# A nanobody interface on PhnH, examined change by change

The target was PhnH, a protein of the bacterial carbon-phosphorus lyase system, which breaks down phosphonates; the chain used may be a single domain of it. The binder was a nanobody of 122 residues, numbered sequentially along the chain. The structures and the binding outcomes below were all computed, and no laboratory affinity measurement supports them.

Target sequence: MSEVTDQDLQAWGPQRQQGVFRQLMRAFSFPGRIETLAGDAALTQTLATLVDSEVTLADPQQLIDALTRQRLQTRMAGAERAQFIVADGGLPPAFEPSLGTLESPELGATILLQVAKLGEGAAWQLSGPGIAASQSLAIAGLDPAWIARRRCWNEGFPLGVDLILIDRSRVLALPRTTSITPVTRITAQGEQ

Starting binder sequence: QVQLQESGGGLVQAGGSLRLSCAASGNTFGIVFMGWYRQAPGKEREFVASILMYKMKNYADSVKGRFTISRDNAKNTVYLQMNSLKPEDTAVYYCAVLLAGPEPTGEEDYYWGQGTQVTVSS

Predicted complex (target, then binder):
Amino acid sequence: MSEVTDQDLQAWGPQRQQGVFRQLMRAFSFPGRIETLAGDAALTQTLATLVDSEVTLADPQQLIDALTRQRLQTRMAGAERAQFIVADGGLPPAFEPSLGTLESPELGATILLQVAKLGEGAAWQLSGPGIAASQSLAIAGLDPAWIARRRCWNEGFPLGVDLILIDRSRVLALPRTTSITPVTRITAQGEQ
Amino acid sequence: QVQLQESGGGLVQAGGSLRLSCAASGNTFGIVFMGWYRQAPGKEREFVASILMYKMKNYADSVKGRFTISRDNAKNTVYLQMNSLKPEDTAVYYCAVLLAGPEPTGEEDYYWGQGTQVTVSS
């Protein structure tokens, strides 16, 4: 059973939504850069900013509480057709999202993926637009099957999906144009 | 190096409509954001509407329900349909585009158009 908090109510405030949208703009412009949102309701704030009655949402694992779902006023759809999908990143992917078409790549899903913590955990190497050469990113509580399946979904650019990874208070984006590989390196102290 | 070409501004009576367009050309790979800002005389530039990553639309509260942003992805062109115009919508409207980059992002990192005047008479 969930309770409404002051932070949950603030998620629908216009100033909060504009601020979160700017943080998402930065996140997509610099993939893998962690943006810290106010408070500790990052999933709710992201949903309140991006999702309304004009889009479809899938929540196959019921990660969104009932009051939040009512406030979003969005149309629910199956994960294979929804424009936005919320999923538990600690579990392997259990659906095939829409990838869009060559003429309408925007029909590819945006997946909001809950993870335990951004900035800690297994390390990944990122490259692509918005990344000067390469950069590392650590993610705790992400099943690596997500990265493997994402690679398959994004093979036919511009078709594919975009990810927003979300922990309790922070977000980052992995647009379909970002290359992600596991970190492999040799150090004097061993590899993590 | 993105070049922006805006069009569609003009003079219109209150209650009327205008449609702005902004075509992006040049190095358009990696565009993450396209949108509209406006600036009235003596005021700071303010956000109007945007599209992030092809589909995530955002509107200033003062224009919700009256303005609609859309994008033709094949032409890298963004449109702003402005309905039910009010005298307070009078401003120079600027197209803004953000590319993915290695530096932190702010409004100072946008490519800006030259602006198009919208004047709404009462």

## The site and the starting interface

The site centred on a target helix carrying Phe21, Leu24, Met25, Phe28 and Ser29. Loops with Pro31, Pro129, Gly130, Pro175 and Thr177 lay to one side, and the acidic Glu106 and Asp162 lay near the basic Arg176. In the starting binder, CDR2 residue Leu52 sat among Phe21, Leu24, Met25 and Phe28, Met56 met Phe28, Leu50 and Phe84, and Lys55 lay against Glu106. CDR1 and CDR3 covered the rest of the helix and the proline-bearing loops.

## The CDR3 tip and CDR1

The first design made one change in CDR3, A100Y. Ala100 had made small contacts with the target's Ser29 and Pro129. With Tyr100 in place, the complex was predicted to form more readily than with the starting binder, and the change was carried forward. Tyr100 reached Phe28, Ser29, Pro31, Pro129 and Pro175 and hydrogen-bonded to Thr177. A large aromatic side chain with a polar hydroxyl probably suited this mixed surface better than a methyl group.

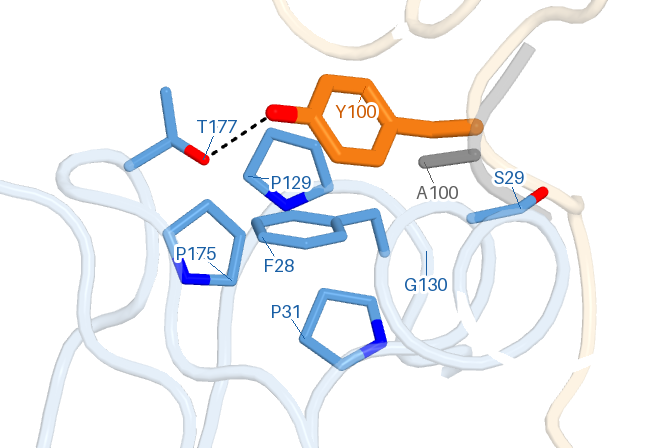
Close-up of A100Y, with the old side chain in gray, the new one in orange and target residues Phe28, Ser29, Pro31, Pro129, Gly130, Pro175 and Thr177 in blue. Throughout, dashed lines are the polar contacts of just the one model drawn; the description keeps to bonds found in a majority of the models.

In CDR1, V32F replaced a valine that lay against Phe28 and Ser29 of the target. The variant was predicted to bind less avidly than the running best, and Val32 was retained. Phe32 touched the same two residues, but contacts elsewhere disappeared: Phe33 with Phe21, Tyr110 with Met25, and the Tyr100 hydrogen bond to Thr177. The larger ring may have disturbed its neighbours.

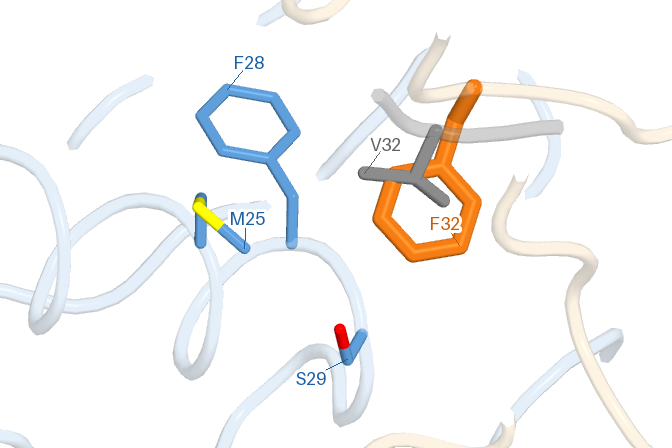
Close-up of V32F beside target residues Met25, Phe28 and Ser29.

Four changes were then made together: F33Y, L52F, G101P and E107Y. Phe33 had rested on Phe21 and Met25, and Leu52 on Phe21, Leu24, Met25 and Phe28. Gly101 had shared a backbone-to-backbone hydrogen bond with Ser29, while Glu107 only grazed Phe30. The set was predicted to lower affinity by a wide margin, and none of it was kept. The model did not settle on a reliable arrangement, so the new contacts could not be read and no single change could be blamed.

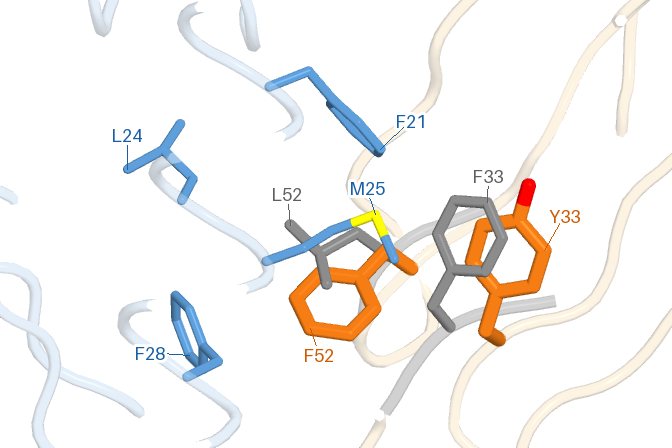
Close-up of L52F and F33Y near target residues Phe21, Leu24, Met25 and Phe28.

## Position 100 and its surroundings

Y100I tested the CDR3 tyrosine alone, which at that point touched Phe28, Ser29, Pro31, Pro129 and Pro175 and hydrogen-bonded to Thr177. The change was predicted to destabilize the complex relative to the running best, so Tyr100 stayed. Ile100 kept only Pro129. Isoleucine is hydrophobic but has neither an aromatic ring nor a hydroxyl, which probably explains the loss.

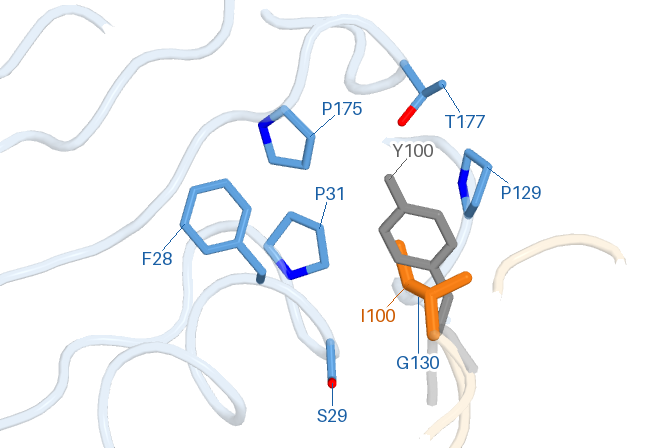
Close-up of Y100I near target residues Phe28, Ser29, Pro31, Pro129, Gly130, Pro175 and Thr177.

The next design paired N58D in CDR2 with Y100N in CDR3. Asn58 had lain against Phe21, and Tyr100 had the broad contacts just described. With both changes, the complex was predicted to form far less readily, and the pair was dropped. Asp58 still met Phe21. Asn100 hydrogen-bonded to the backbone of Phe28 and Ser29 and touched Ser29, Pro129 and Gly130, but no longer reached Pro31, Pro175 or Thr177. An acidic group against Phe21 and a smaller side chain at 100 are both plausible causes, which this pair could not separate.

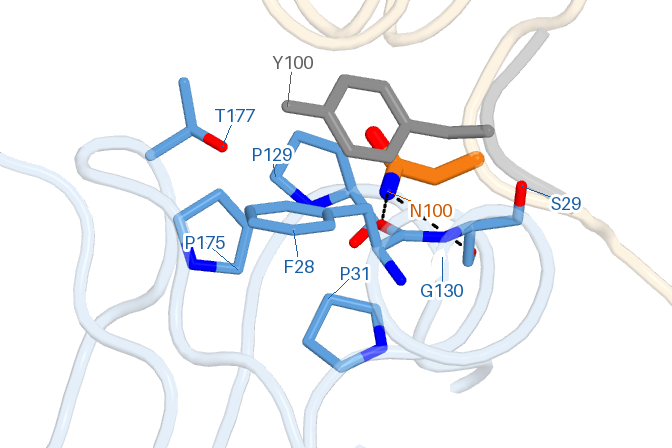
Close-up of Y100N near target residues Phe28, Ser29, Pro31, Pro129, Gly130, Pro175 and Thr177.

Another group combined M53S, Y100P, P104L and T105E. Met53 had rested on Phe28, Tyr100 had its full set of contacts, Pro104 only skimmed Phe30, Arg33, Ala132 and Gln135, and Thr105 had no lasting contact. This variant was predicted to bind less avidly than the running best, which stood. Ser53 kept Phe28 and gained a hydrogen bond to Asp162, but Pro100 retained only Ser29 and added Gly130, while Leu104 and Glu105 found no stable partner. The reduced reach at 100 may have mattered, though the changes were not tested apart.

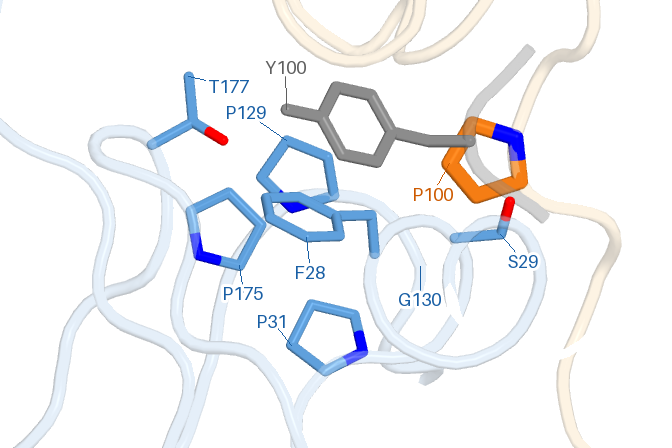
Close-up of Y100P near target residues Phe28, Ser29, Pro31, Pro129, Gly130, Pro175 and Thr177.

## The CDR2 edge and the CDR3 base

N58L returned to CDR2 position 58, where Asn58 lay against Phe21. The change was predicted to raise affinity, and Leu58 joined the running best. It kept Phe21 and added Gln17 and Gln18, while Lys55 gained contact with Phe84. A hydrophobic side chain probably suited the aromatic Phe21 better than a polar amide.

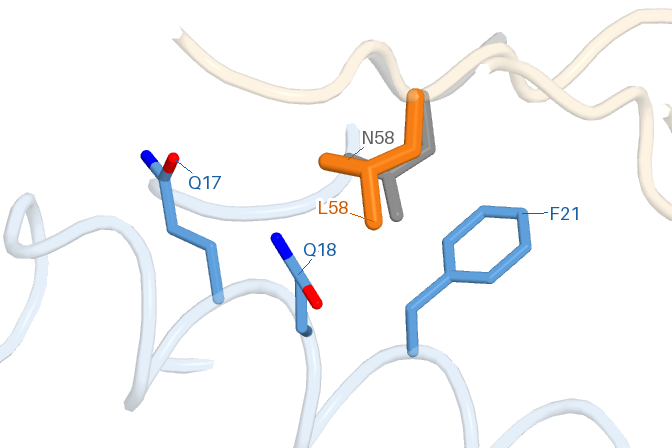
Close-up of N58L near target residues Gln17, Gln18 and Phe21.

Two CDR3 changes followed together, P104V and Y110F. Pro104 had only grazed Arg33, and Tyr110 had rested on Met25. The pair was predicted to stabilize the complex, and both were carried forward. Val104 now met Ser29, Phe110 kept Met25, and nearby Tyr100 and Pro102 gained Gly130 and Phe30 respectively. The added contacts fit the result, but the share owed to each change remained unknown.

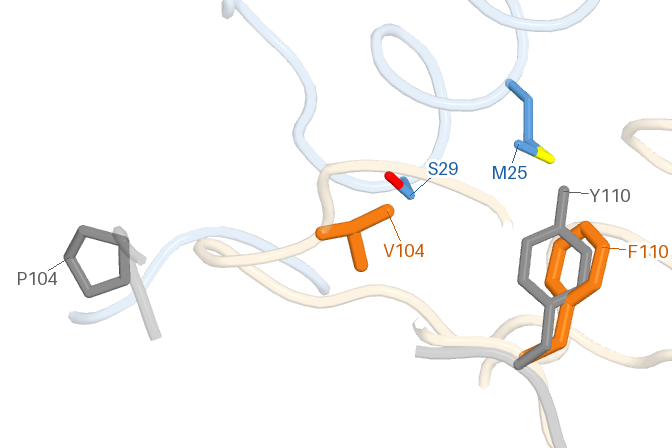
Close-up of P104V and Y110F near target residues Met25 and Ser29, with the old binder laid onto the new pose.

## CDR2 positions 54 and 57

Y54G and K57L were introduced together. Tyr54 had made slight contact with Glu106, and Lys57 with Phe21 and Thr49. With both in place, the complex was predicted to form more readily, and the two became part of the running best. Gly54 and Leu57 touched the same residues just as lightly, and Lys55 gained contact with Gln83. The direct contacts at 54 and 57 therefore explained little of the gain.

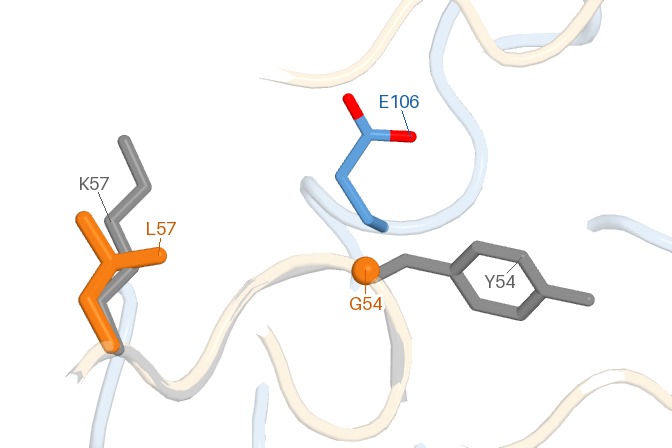
Close-up of K57L and Y54G near target residue Glu106.

G54Y reversed one half of that pair while leaving Leu57 in place. Gly54 had only brushed Glu106. The variant was predicted to bind less avidly than the running best, so glycine stayed. Tyr54 made fuller contact with Glu106, yet Lys55 lost Gln83. Tyrosine's bulk may have cost more beside the lysine than its own contact returned.

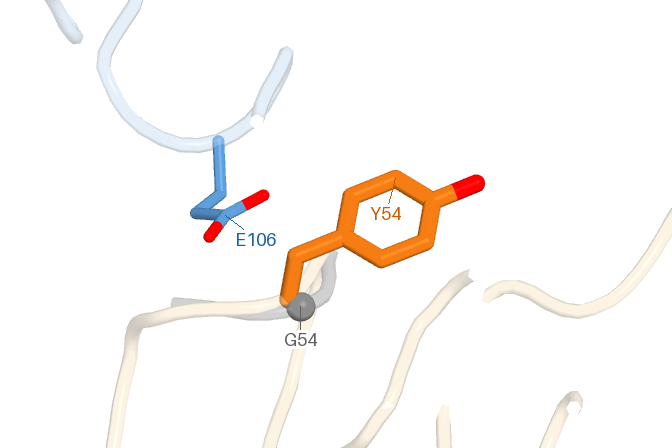
Close-up of G54Y near target residue Glu106.

L57A then trimmed the other position, where Leu57 lightly touched Phe21 and Thr49. The change was predicted to lower affinity strongly, and Leu57 was retained. Ala57 kept only a faint touch on Thr49. Lost hydrophobic bulk is the likeliest reason, although such light contacts do not account for so large a drop.

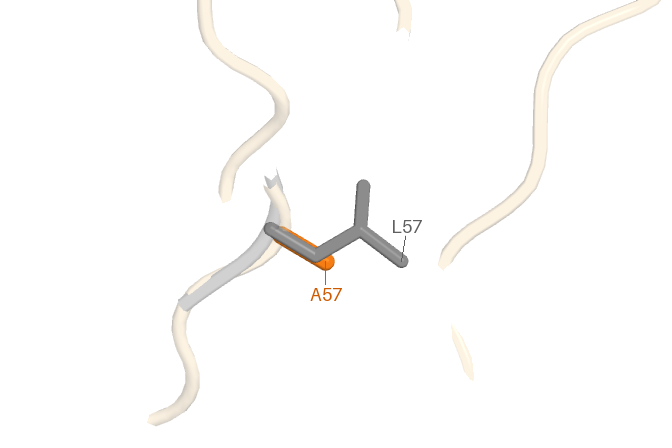
Close-up of L57A, where no target residue is close enough to be drawn.

## The helix-facing core and the CDR3 stem

A group of four combined F33A in CDR1 with G101Y, P102T and G106S in CDR3. Phe33 had rested on Phe21 and Met25, Gly101 had paired with Ser29 through backbone hydrogen bonding, Pro102 had touched Phe30, Gly130 and Ala132, and Gly106 had grazed Met25. The set was predicted to stabilize the complex, and all four were carried forward. Ala33 kept only Met25, and Thr102 and Ser106 had no lasting contact. Tyr101 kept its backbone bonding to Ser29 and added Phe30, while Lys55 formed a salt bridge with Asp162, despite lying near the like-charged Arg176. These gains may have outweighed the losses, but the four changes were not separated.

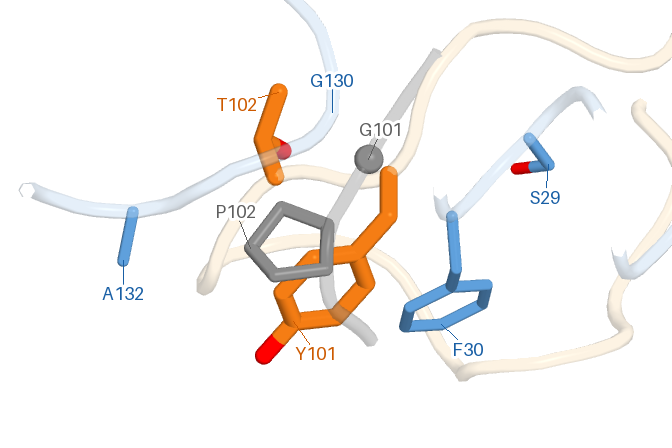
Close-up of G101Y and P102T near target residues Ser29, Phe30, Gly130 and Ala132.

L52Y altered the CDR2 leucine that sat among Phe21, Leu24, Met25 and Phe28. With this change, the complex was predicted to form far less readily, and Leu52 stayed. No dependable arrangement emerged, so its contacts could not be compared. A larger side chain with a polar hydroxyl was probably a poor match for this greasy setting.

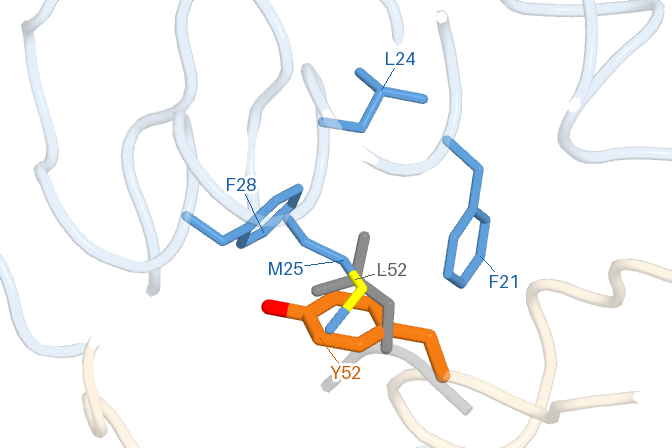
Close-up of L52Y near target residues Phe21, Leu24, Met25 and Phe28.

E107D shortened an acidic CDR3 side chain that had no lasting contact with the target. The variant was predicted to bind about as well as the running best, which was left as it stood. Asp107 also found no stable partner, consistent with a position that contributed little directly.

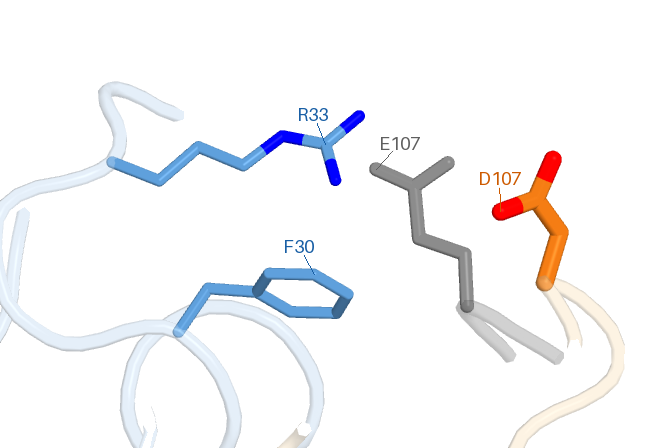
Close-up of E107D near target residues Phe30 and Arg33.

Next came F29L, L98D, Y100H and E108R as a set. Phe29 had rested on Pro129, Leu98 on Met25 and Ser29, and Tyr100 on the loops and Thr177, while Glu108 had formed a salt bridge with Arg26. The set was predicted to lower affinity severely, and it was rejected. Leu29 lost its contact, Asp98 exchanged its packing for a hydrogen bond to Ser29, His100 lost Pro175 and Thr177, and Arg108 faced the like-charged Arg26. Charge reversal at 108 was one likely contributor among several.

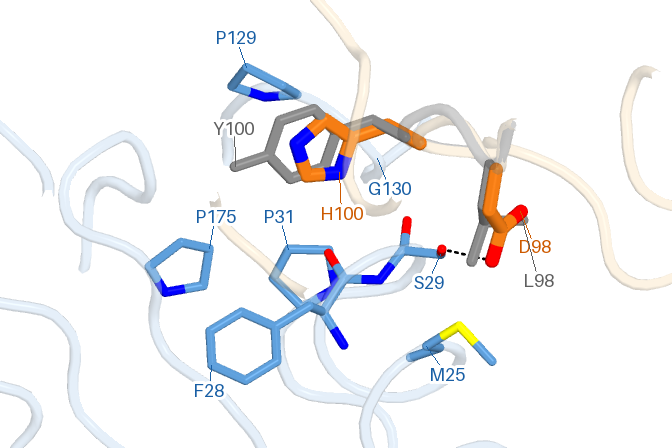
Close-up of Y100H and L98D near target residues Met25, Phe28, Ser29, Pro31, Pro129, Gly130 and Pro175.

## The outer edges of CDR2 and CDR3

L57F revisited the CDR2 leucine that lightly touched Phe21 and Thr49. The change was predicted to leave the stability of the complex about the same, and Leu57 was kept. Phe57 touched the same two residues just as lightly, suggesting that either large hydrophobic side chain could serve here.

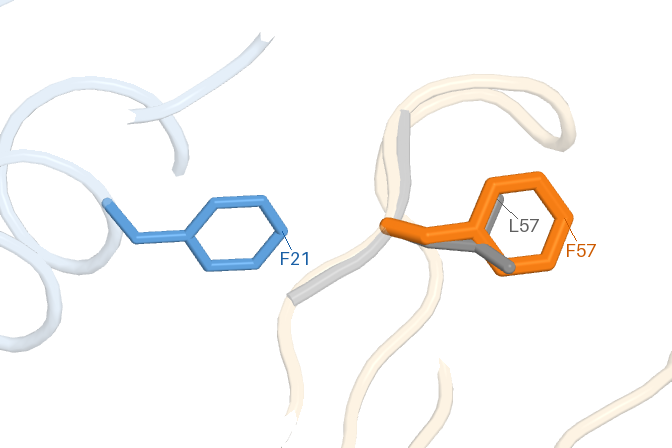
Close-up of L57F near target residue Phe21.

E108D shortened the CDR3 acid that bridged to Arg26. With Asp108, the complex was predicted to form about as readily, and Glu108 was retained. Asp108 bridged to both Arg22 and Arg26, and its backbone hydrogen-bonded to Arg22. Keeping the negative charge probably preserved the interaction, although the extra contacts brought no predicted gain.

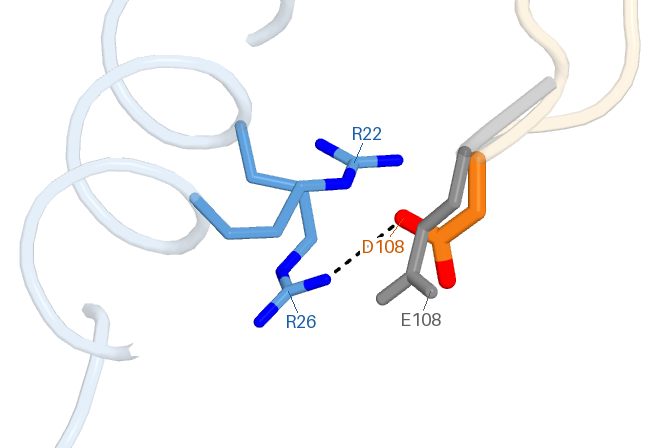
Close-up of E108D near target residues Arg22 and Arg26.

## The best design

The best design overall was the one reached with F33A, G101Y, P102T and G106S, added to the earlier A100Y, N58L, P104V, Y110F, Y54G and K57L. It was predicted to bind far better than the starting binder.

Best binder sequence: QVQLQESGGGLVQAGGSLRLSCAASGNTFGIVAMGWYRQAPGKEREFVASILMGKMLLYADSVKGRFTISRDNAKNTVYLQMNSLKPEDTAVYYCAVLLYYTEVTSEEDFYWGQGTQVTVSS

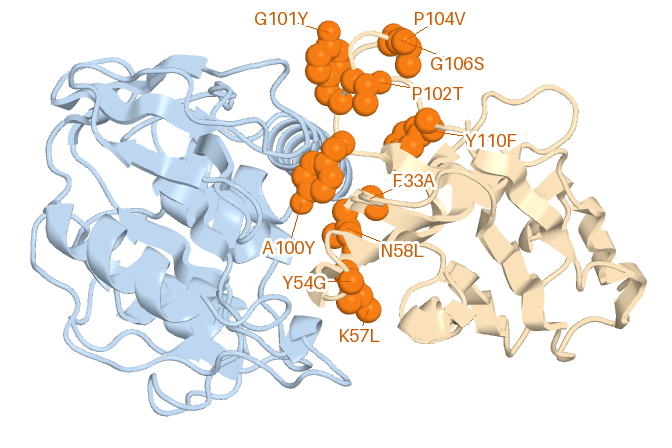
The whole complex, with the target in pale blue, the binder in pale orange and the side chains that differ from the starting binder as orange spheres.

## What this target wants from a binder

The predictions favored a hydrophobic centre with polar and charged contacts around it. At position 52, leucine suited the pocket of Phe21, Leu24, Met25 and Phe28, and tyrosine was to be avoided. At 100, tyrosine was preferred to alanine or isoleucine; asparagine, proline and histidine appeared only in poorer combinations. At 58, leucine was favored over asparagine against Phe21.

Small changes beside these contacts also mattered. Valine was preferred to phenylalanine at 32, and glycine to tyrosine at 54. Position 57 called for a large hydrophobic side chain, leucine or phenylalanine, rather than alanine. At 108, either acid suited the basic Arg26, while arginine was doubtful, having been tried only in a group. Position 107 accepted either acid. Lys55, never varied, was well placed for the acidic Glu106 and Asp162 and seems worth keeping.

Other lessons are less certain. Val104 and Phe110 were favored as a pair, and Ala33, Tyr101, Thr102 and Ser106 as a group, so their separate merits remain open.